# Swapping side chains in a minibinder for MHB1

The target was anaerobic nitrite reductase MHB1.

Target sequence: MGTLDTKGFTEEQEALVVKSWNAMKKNSAELGLKLFLKIFEIAPSAQKLFSFLKDSKVPLEQNTKLKPHAMSVFLMTCESAVQLRKSGKVTVRESSLKKLGANHFKYGVVDEHFEVTKFALLETIKEAVPEMWSPAMKNAWGEAYDQLVNAIKSEMKPSS

Starting minibinder: MTAEEEIRRAFKEFVRNLREELEDIYAEADREGEAVRRRHHGALAMQRLFYRLMADAFERLGFEDIARELRELVEEALRRLQ

All structures and outcomes here were computed from models of the interface, not measured.

1. R60L made the predicted binding outlook far worse. The binder's Arg60, on helix 2, had rested against target Gln83, and with leucine there was no reliable bound model. This suggested that a long, charged side chain suited that polar spot better than a shorter, greasy one.

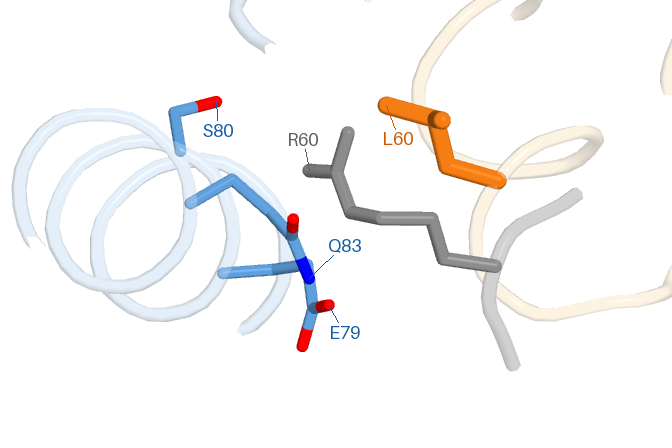
R60L near target Glu79, Ser80 and Gln83, with the old side chain gray, the new one orange and target residues blue. Each close-up shows one of several predicted models, with close polar atoms joined by dashes; the text follows the consensus of the predictions, so the two can differ.

2. The A3D, I7V and A57W variant's predicted affinity fell sharply. Binder Ala3 had touched target Lys26, Ile7 had met target Met71 and Leu75, and Ala57 had sat against target Met76. Tryptophan may have been too bulky for an alanine's space, but the variant could not be placed with confidence, and any of the swaps could have contributed.

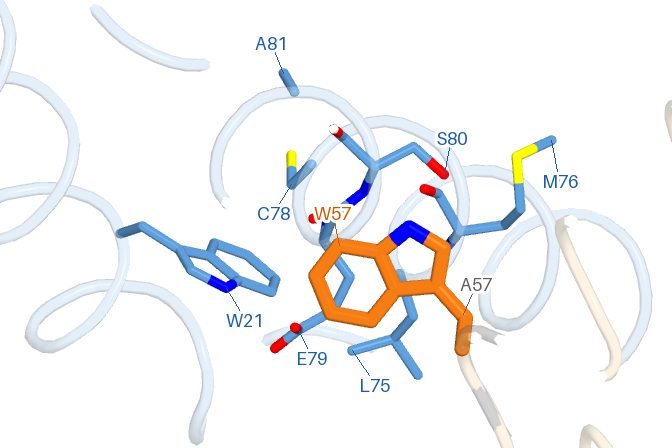
A57W laid onto the earlier design's pose, near target Leu75, Met76, Glu79 and Ser80.

3. With I7F, Q47Y and L61M, modelled engagement of the target waned. Binder Ile7 and Leu61 had both leaned on target Leu75, while binder Gln47 had only grazed target His104. No dependable complex emerged to show what the replacements did.

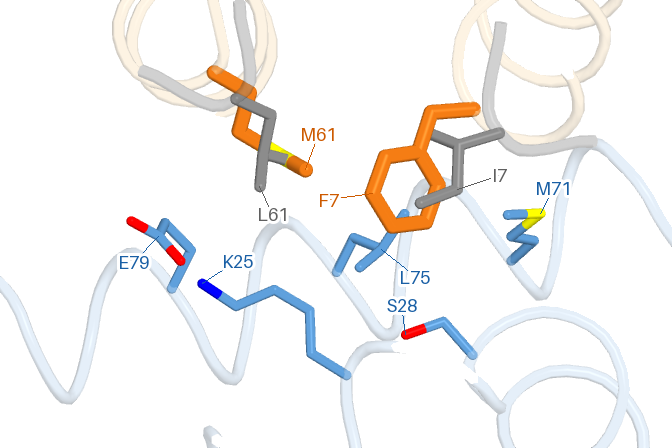
I7F and L61M beside target Lys25, Met71, Leu75 and Glu79.

4. N17R was predicted to weaken binding. Asn17, on the binder's helix 1, had lain against target Lys65. Arginine would bring a positive charge near that lysine, so repulsion was a plausible cause, though the variant's placement was too uncertain to confirm it.

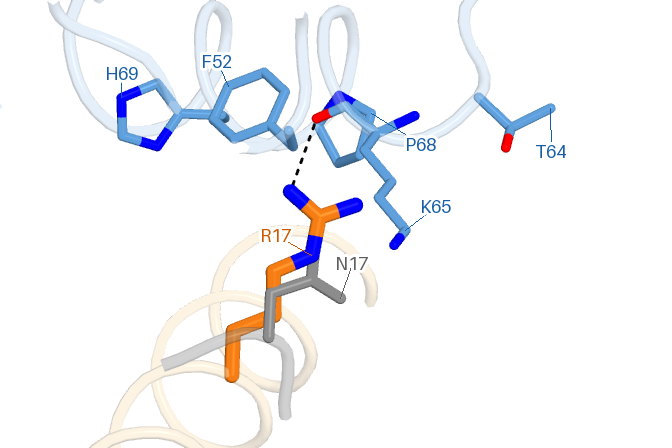
N17R near target Thr64, Lys65, Pro68 and His69.

5. For the F11H, M46T and R52L variant, computed affinity declined. Binder Phe11 had contacted target Ser72 and Leu75, while binder Met46 and Arg52 had met target His104 and Leu97, respectively. Histidine and threonine may have supplied too little nonpolar surface, but there was no trustworthy pose to check. The starting sequence remained the best design so far.

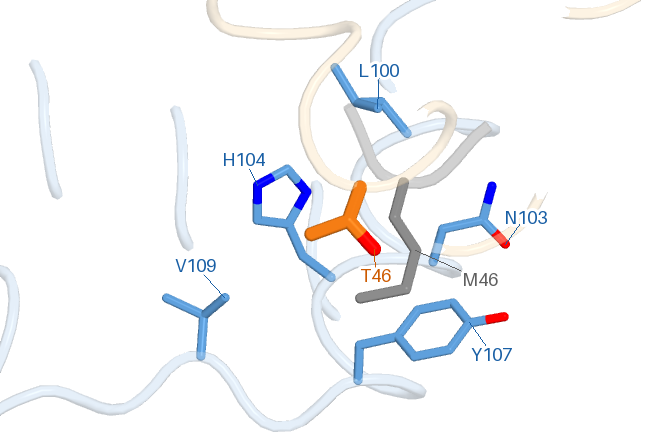
M46T near target His104, Tyr107 and Val109.

6. Here's what F11L, L22F and L49P did to this binder: they raised its predicted affinity. Binder Leu11 kept the contacts with target Ser72 and Leu75 and added Met71. Binder position 22 had no steady contact before or after, and Pro49 gave up leucine's hold on target Ile152 and Glu155. The binder also shifted: its Phe14 reached target Pro68, its Phe58 met target Ser72, and its Glu21 hydrogen-bonded to target Ser51, while its Ile7 and Ala10 left target Leu75 and Pro68, respectively. No single swap could take the credit, and all three were carried forward.

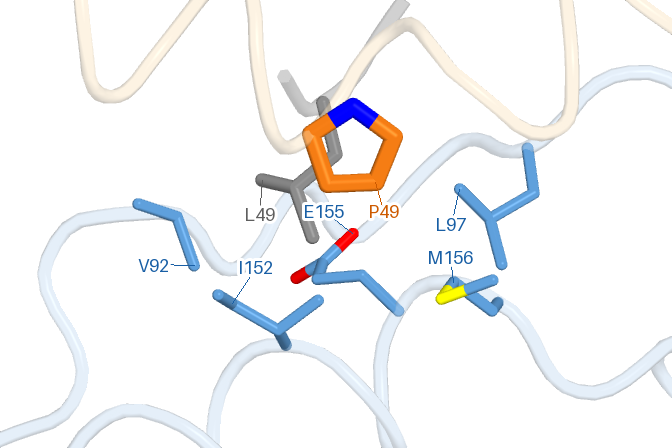
L49P near target Ile152, Glu155 and Met156.

7. P49I made the predicted binding outlook far better. Where proline had made no lasting contact, binder Ile49 settled against target Ile152 and Glu155, and the pose moved again. Proline lacks the backbone NH that a helix uses for hydrogen bonding, so isoleucine probably steadied helix 2 as well as restoring nonpolar packing. This became the best design so far.

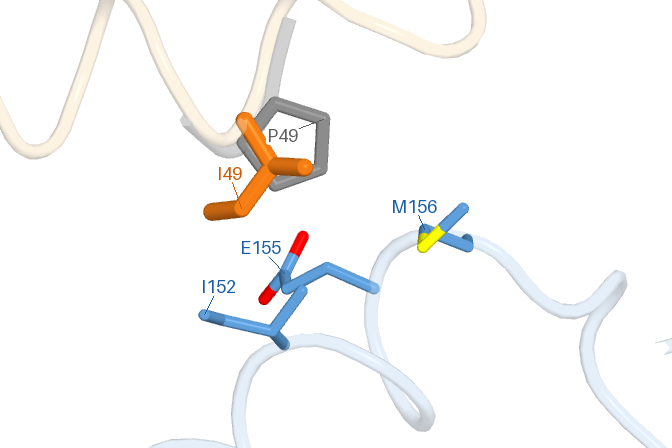
P49I beside target Ile152, Glu155 and Met156.

8. The I7F, F50W and M54Y variant's modelled affinity decreased steeply. Binder Phe7 kept target Met71 and added Lys25, Lys26 and Ser28. Binder Trp50 kept target Met76, Phe114 and Ile152 and added Gly108 and Val109, while Tyr54 retained methionine's partners, target Ser72, Val73 and Met76. However, the binder moved, its Phe14 left target Pro68, and its Arg52 lost a salt bridge to target Glu155. The larger rings may have gained their new neighbors at the expense of the overall fit.

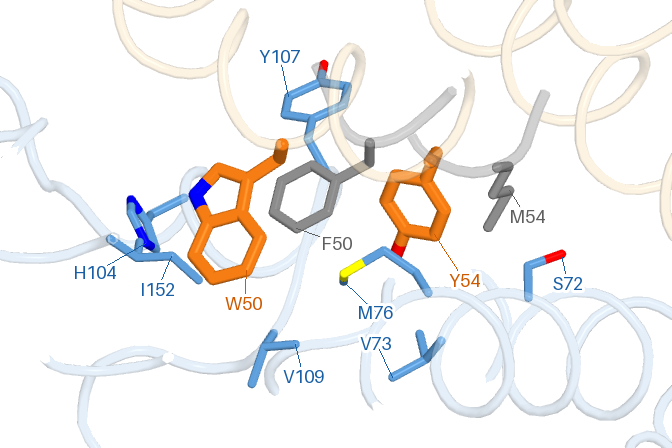
F50W and M54Y among target Ser72, Val73, Met76, Val109 and Ile152.

9. With E13Y, M54Y and R60Q, predicted engagement of the target dropped dramatically. Binder Glu13 had touched target Pro68, and binder Arg60 had by now formed a salt bridge with target Glu79, which neutral glutamine could not replace. Losing that charge pair or crowding binder position 54 might have been responsible, but the modelling gave no convincing complex.

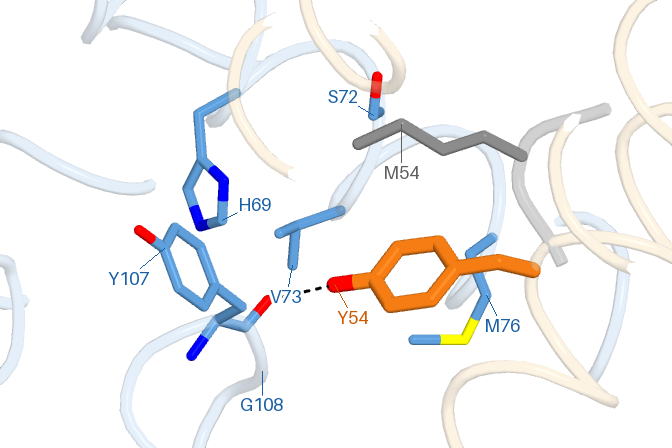
M54Y near target His69, Ser72, Val73 and Met76.

10. I7Q had little effect on predicted binding. Binder Gln7 preserved isoleucine's contact with target Met71 and added a hydrogen bond to the backbone of target Lys25. That bond may only have repaid the cost of taking the amide out of water. Ile7 stayed in the binder.

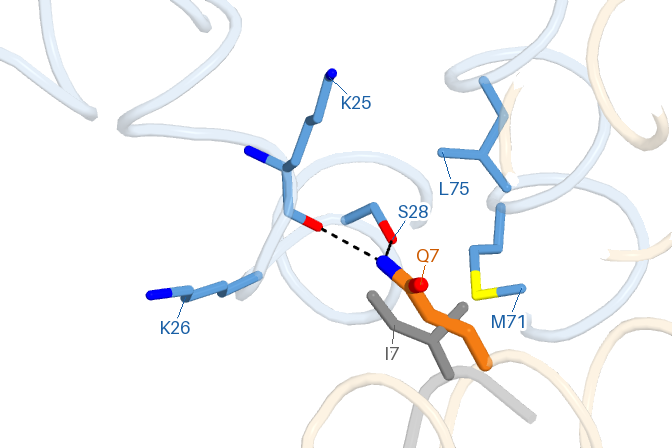
I7Q beside target Lys25, Lys26 and Met71.

11. For the A10L, E13A and M46F variant, computed affinity improved. Binder Ala10 had touched only target Met71, whereas leucine also reached target Ala29, Lys67 and Pro68. Binder Ala13 still met target Pro68, as glutamate had. On helix 2, binder Met46 had merely brushed target Met156, but phenylalanine nestled against target Tyr107, Val110 and Met156. Fuller nonpolar packing on both helices was a likely explanation, though no swap was tested alone. All three joined the best design so far.

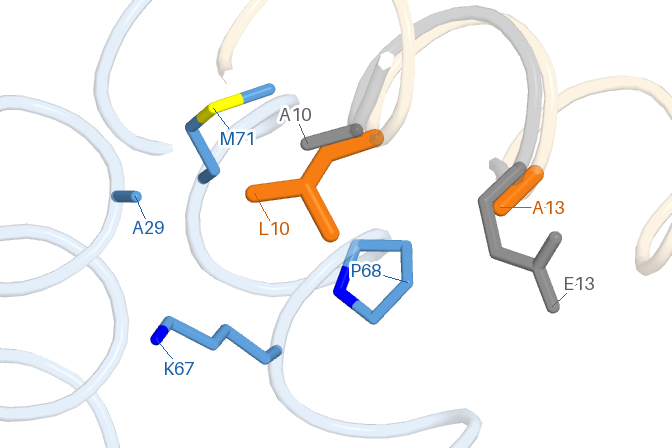
A10L and E13A near target Ala29, Lys67, Pro68 and Met71.

12. Here's what I49Q, R60D and L61G did: they greatly lowered predicted affinity. Binder Gln49 lost isoleucine's contacts with target Ile152, Glu155 and Met156. Binder Asp60 put a negative charge near target Glu79 in place of the salt bridge, and Gly61 gave up nearly all of leucine's packing against target Lys25, Leu75 and Glu79. Elsewhere, binder Leu11 and Phe50 lost nonpolar contacts. Gains such as a salt bridge from binder Glu6 to target Lys67 apparently could not compensate.

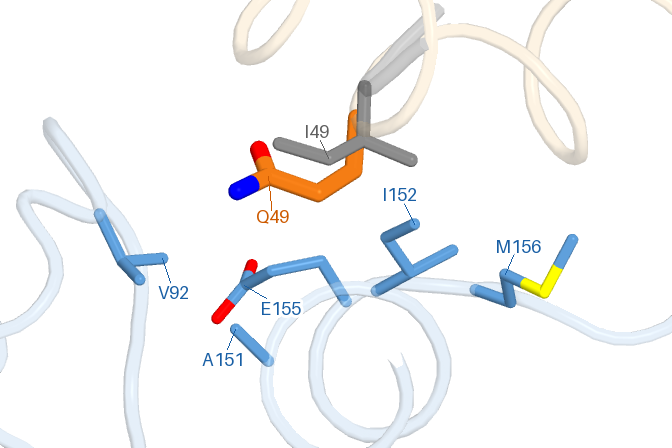
I49Q near target Ile152, Glu155 and Met156.

13. I7D, L53T and F58N made the predicted binding outlook worse. Binder Asp7 still touched target Met71, but binder Thr53 kept only target Met76 and lost Ile152. Binder Asn58 no longer held target Ser72, and binder Ala3 slipped off target Lys26. The smaller, polar side chains probably thinned the packing, although their individual shares were unknown.

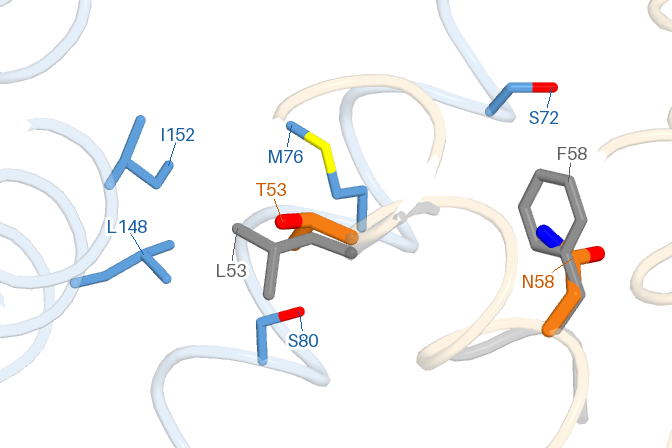
L53T and F58N near target Ser72, Met76 and Ile152.

14. The I49F variant's predicted affinity was roughly maintained. Binder Phe49 lay against target Ile152 and Glu155 but lacked isoleucine's contact with target Met156. The site seemed to accept either a branched or an aromatic hydrophobic side chain, and the binder kept Ile49.

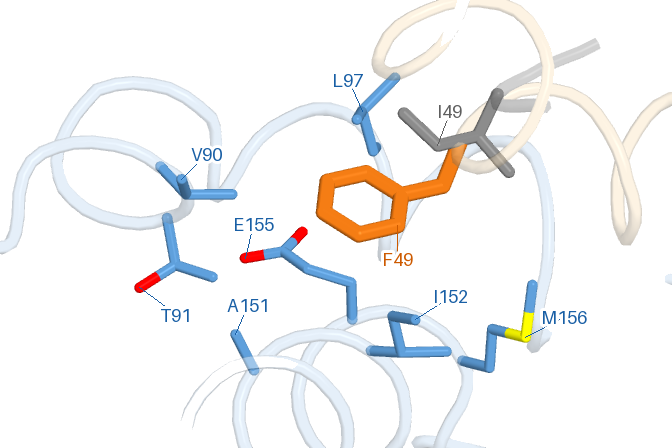
I49F beside target Ala151, Ile152, Glu155 and Met156.

15. With I7Q, now made on the design carrying Leu10, Ala13 and Phe46, modelled engagement persisted about unchanged. Binder Gln7 hydrogen-bonded to the backbone of target Lys25 and Lys26 and, like isoleucine, touched target Met71. Added polar contacts again brought no clear advantage, and the swap was not kept.

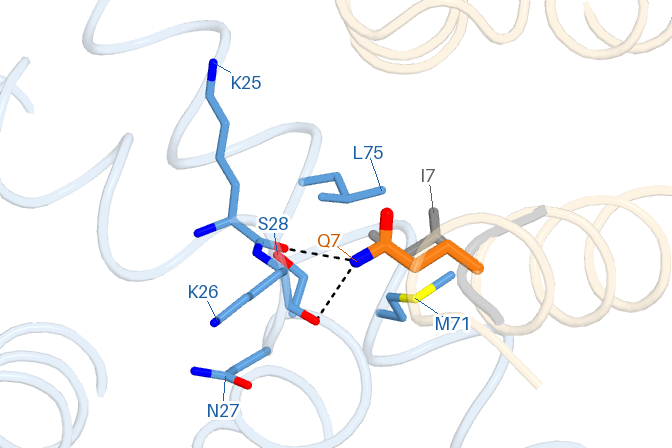
I7Q near target Lys25, Lys26, Asn27 and Met71.

16. I7M made no appreciable difference to predicted binding. Binder Met7 kept the contact with target Met71 and extended to target Leu75. Isoleucine, glutamine and methionine had now fared alike, suggesting a tolerant position, and isoleucine stayed.

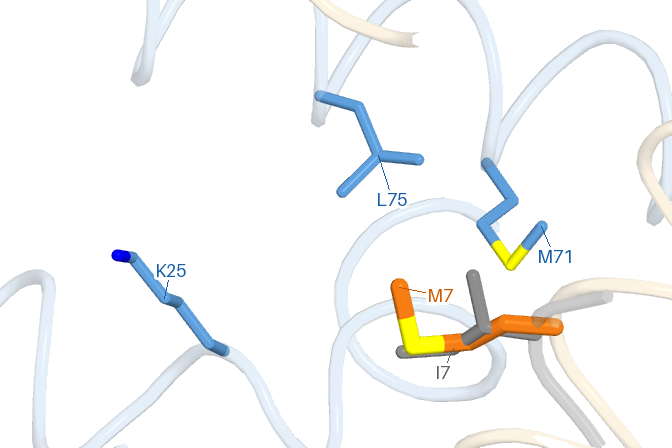
I7M beside target Lys25, Met71 and Leu75.

17. For the L61F variant, predicted affinity declined. Binder Phe61 retained leucine's partners, target Lys25, Leu75 and Glu79, and added target Trp21. The contacts alone did not explain the decline, though a rigid, flat ring may have fitted less comfortably. The binder kept Leu61.

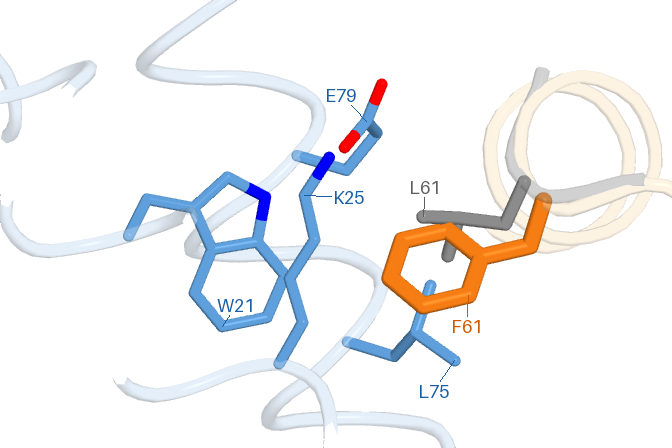
L61F among target Trp21, Lys25, Leu75 and Glu79.

The best design overall was variant 11, which differed from the start by A10L, F11L, E13A, L22F, M46F and L49I. Its predicted binding was far better than the starting design's, and its interface was modelled with confidence.

Final sequence: MTAEEEIRRLLKAFVRNLREEFEDIYAEADREGEAVRRRHHGALAFQRIFYRLMADAFERLGFEDIARELRELVEEALRRLQ

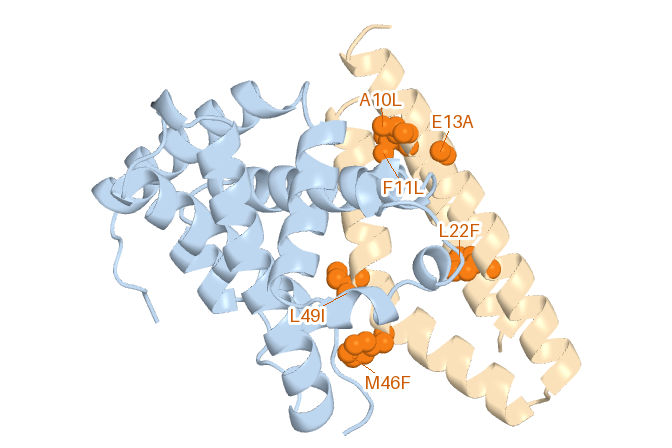
The whole final complex, with the target pale blue, the binder pale orange and side chains that differ from the start as orange spheres.

So what does MHB1 want from a binder? The predictions favored two helices presenting well-fitted, mostly nonpolar side chains. On helix 1, binder Leu10, Leu11 and Phe14 covered the target helix from Pro68 to Leu75. On helix 2, binder Phe50, Leu53 and Met54 gathered around target Met76, with binder Phe58 on target Ser72 and binder Phe46 on target Tyr107, Val110 and Met156. Support for these choices came from contacts and grouped swaps.

Single swaps gave firmer guidance. The predictions favored a hydrophobic isoleucine or phenylalanine at binder position 49, facing target Ile152. They also preferred arginine to leucine at binder position 60, near target Glu79 and Gln83, and leucine to phenylalanine at 61. Binder position 7 accepted isoleucine, methionine or glutamine.

The predictions argued against proline at binder position 49 and arginine at 17, beside target Lys65. More tentatively, they disfavored larger aromatics at binder positions 50, 54 and 57, and small or polar replacements at 49, 53, 58 and 61. Extra contacts and hydrogen bonds did not by themselves mean better predicted binding, so each new side chain is best judged by whether the rest of the interface stays well seated around it.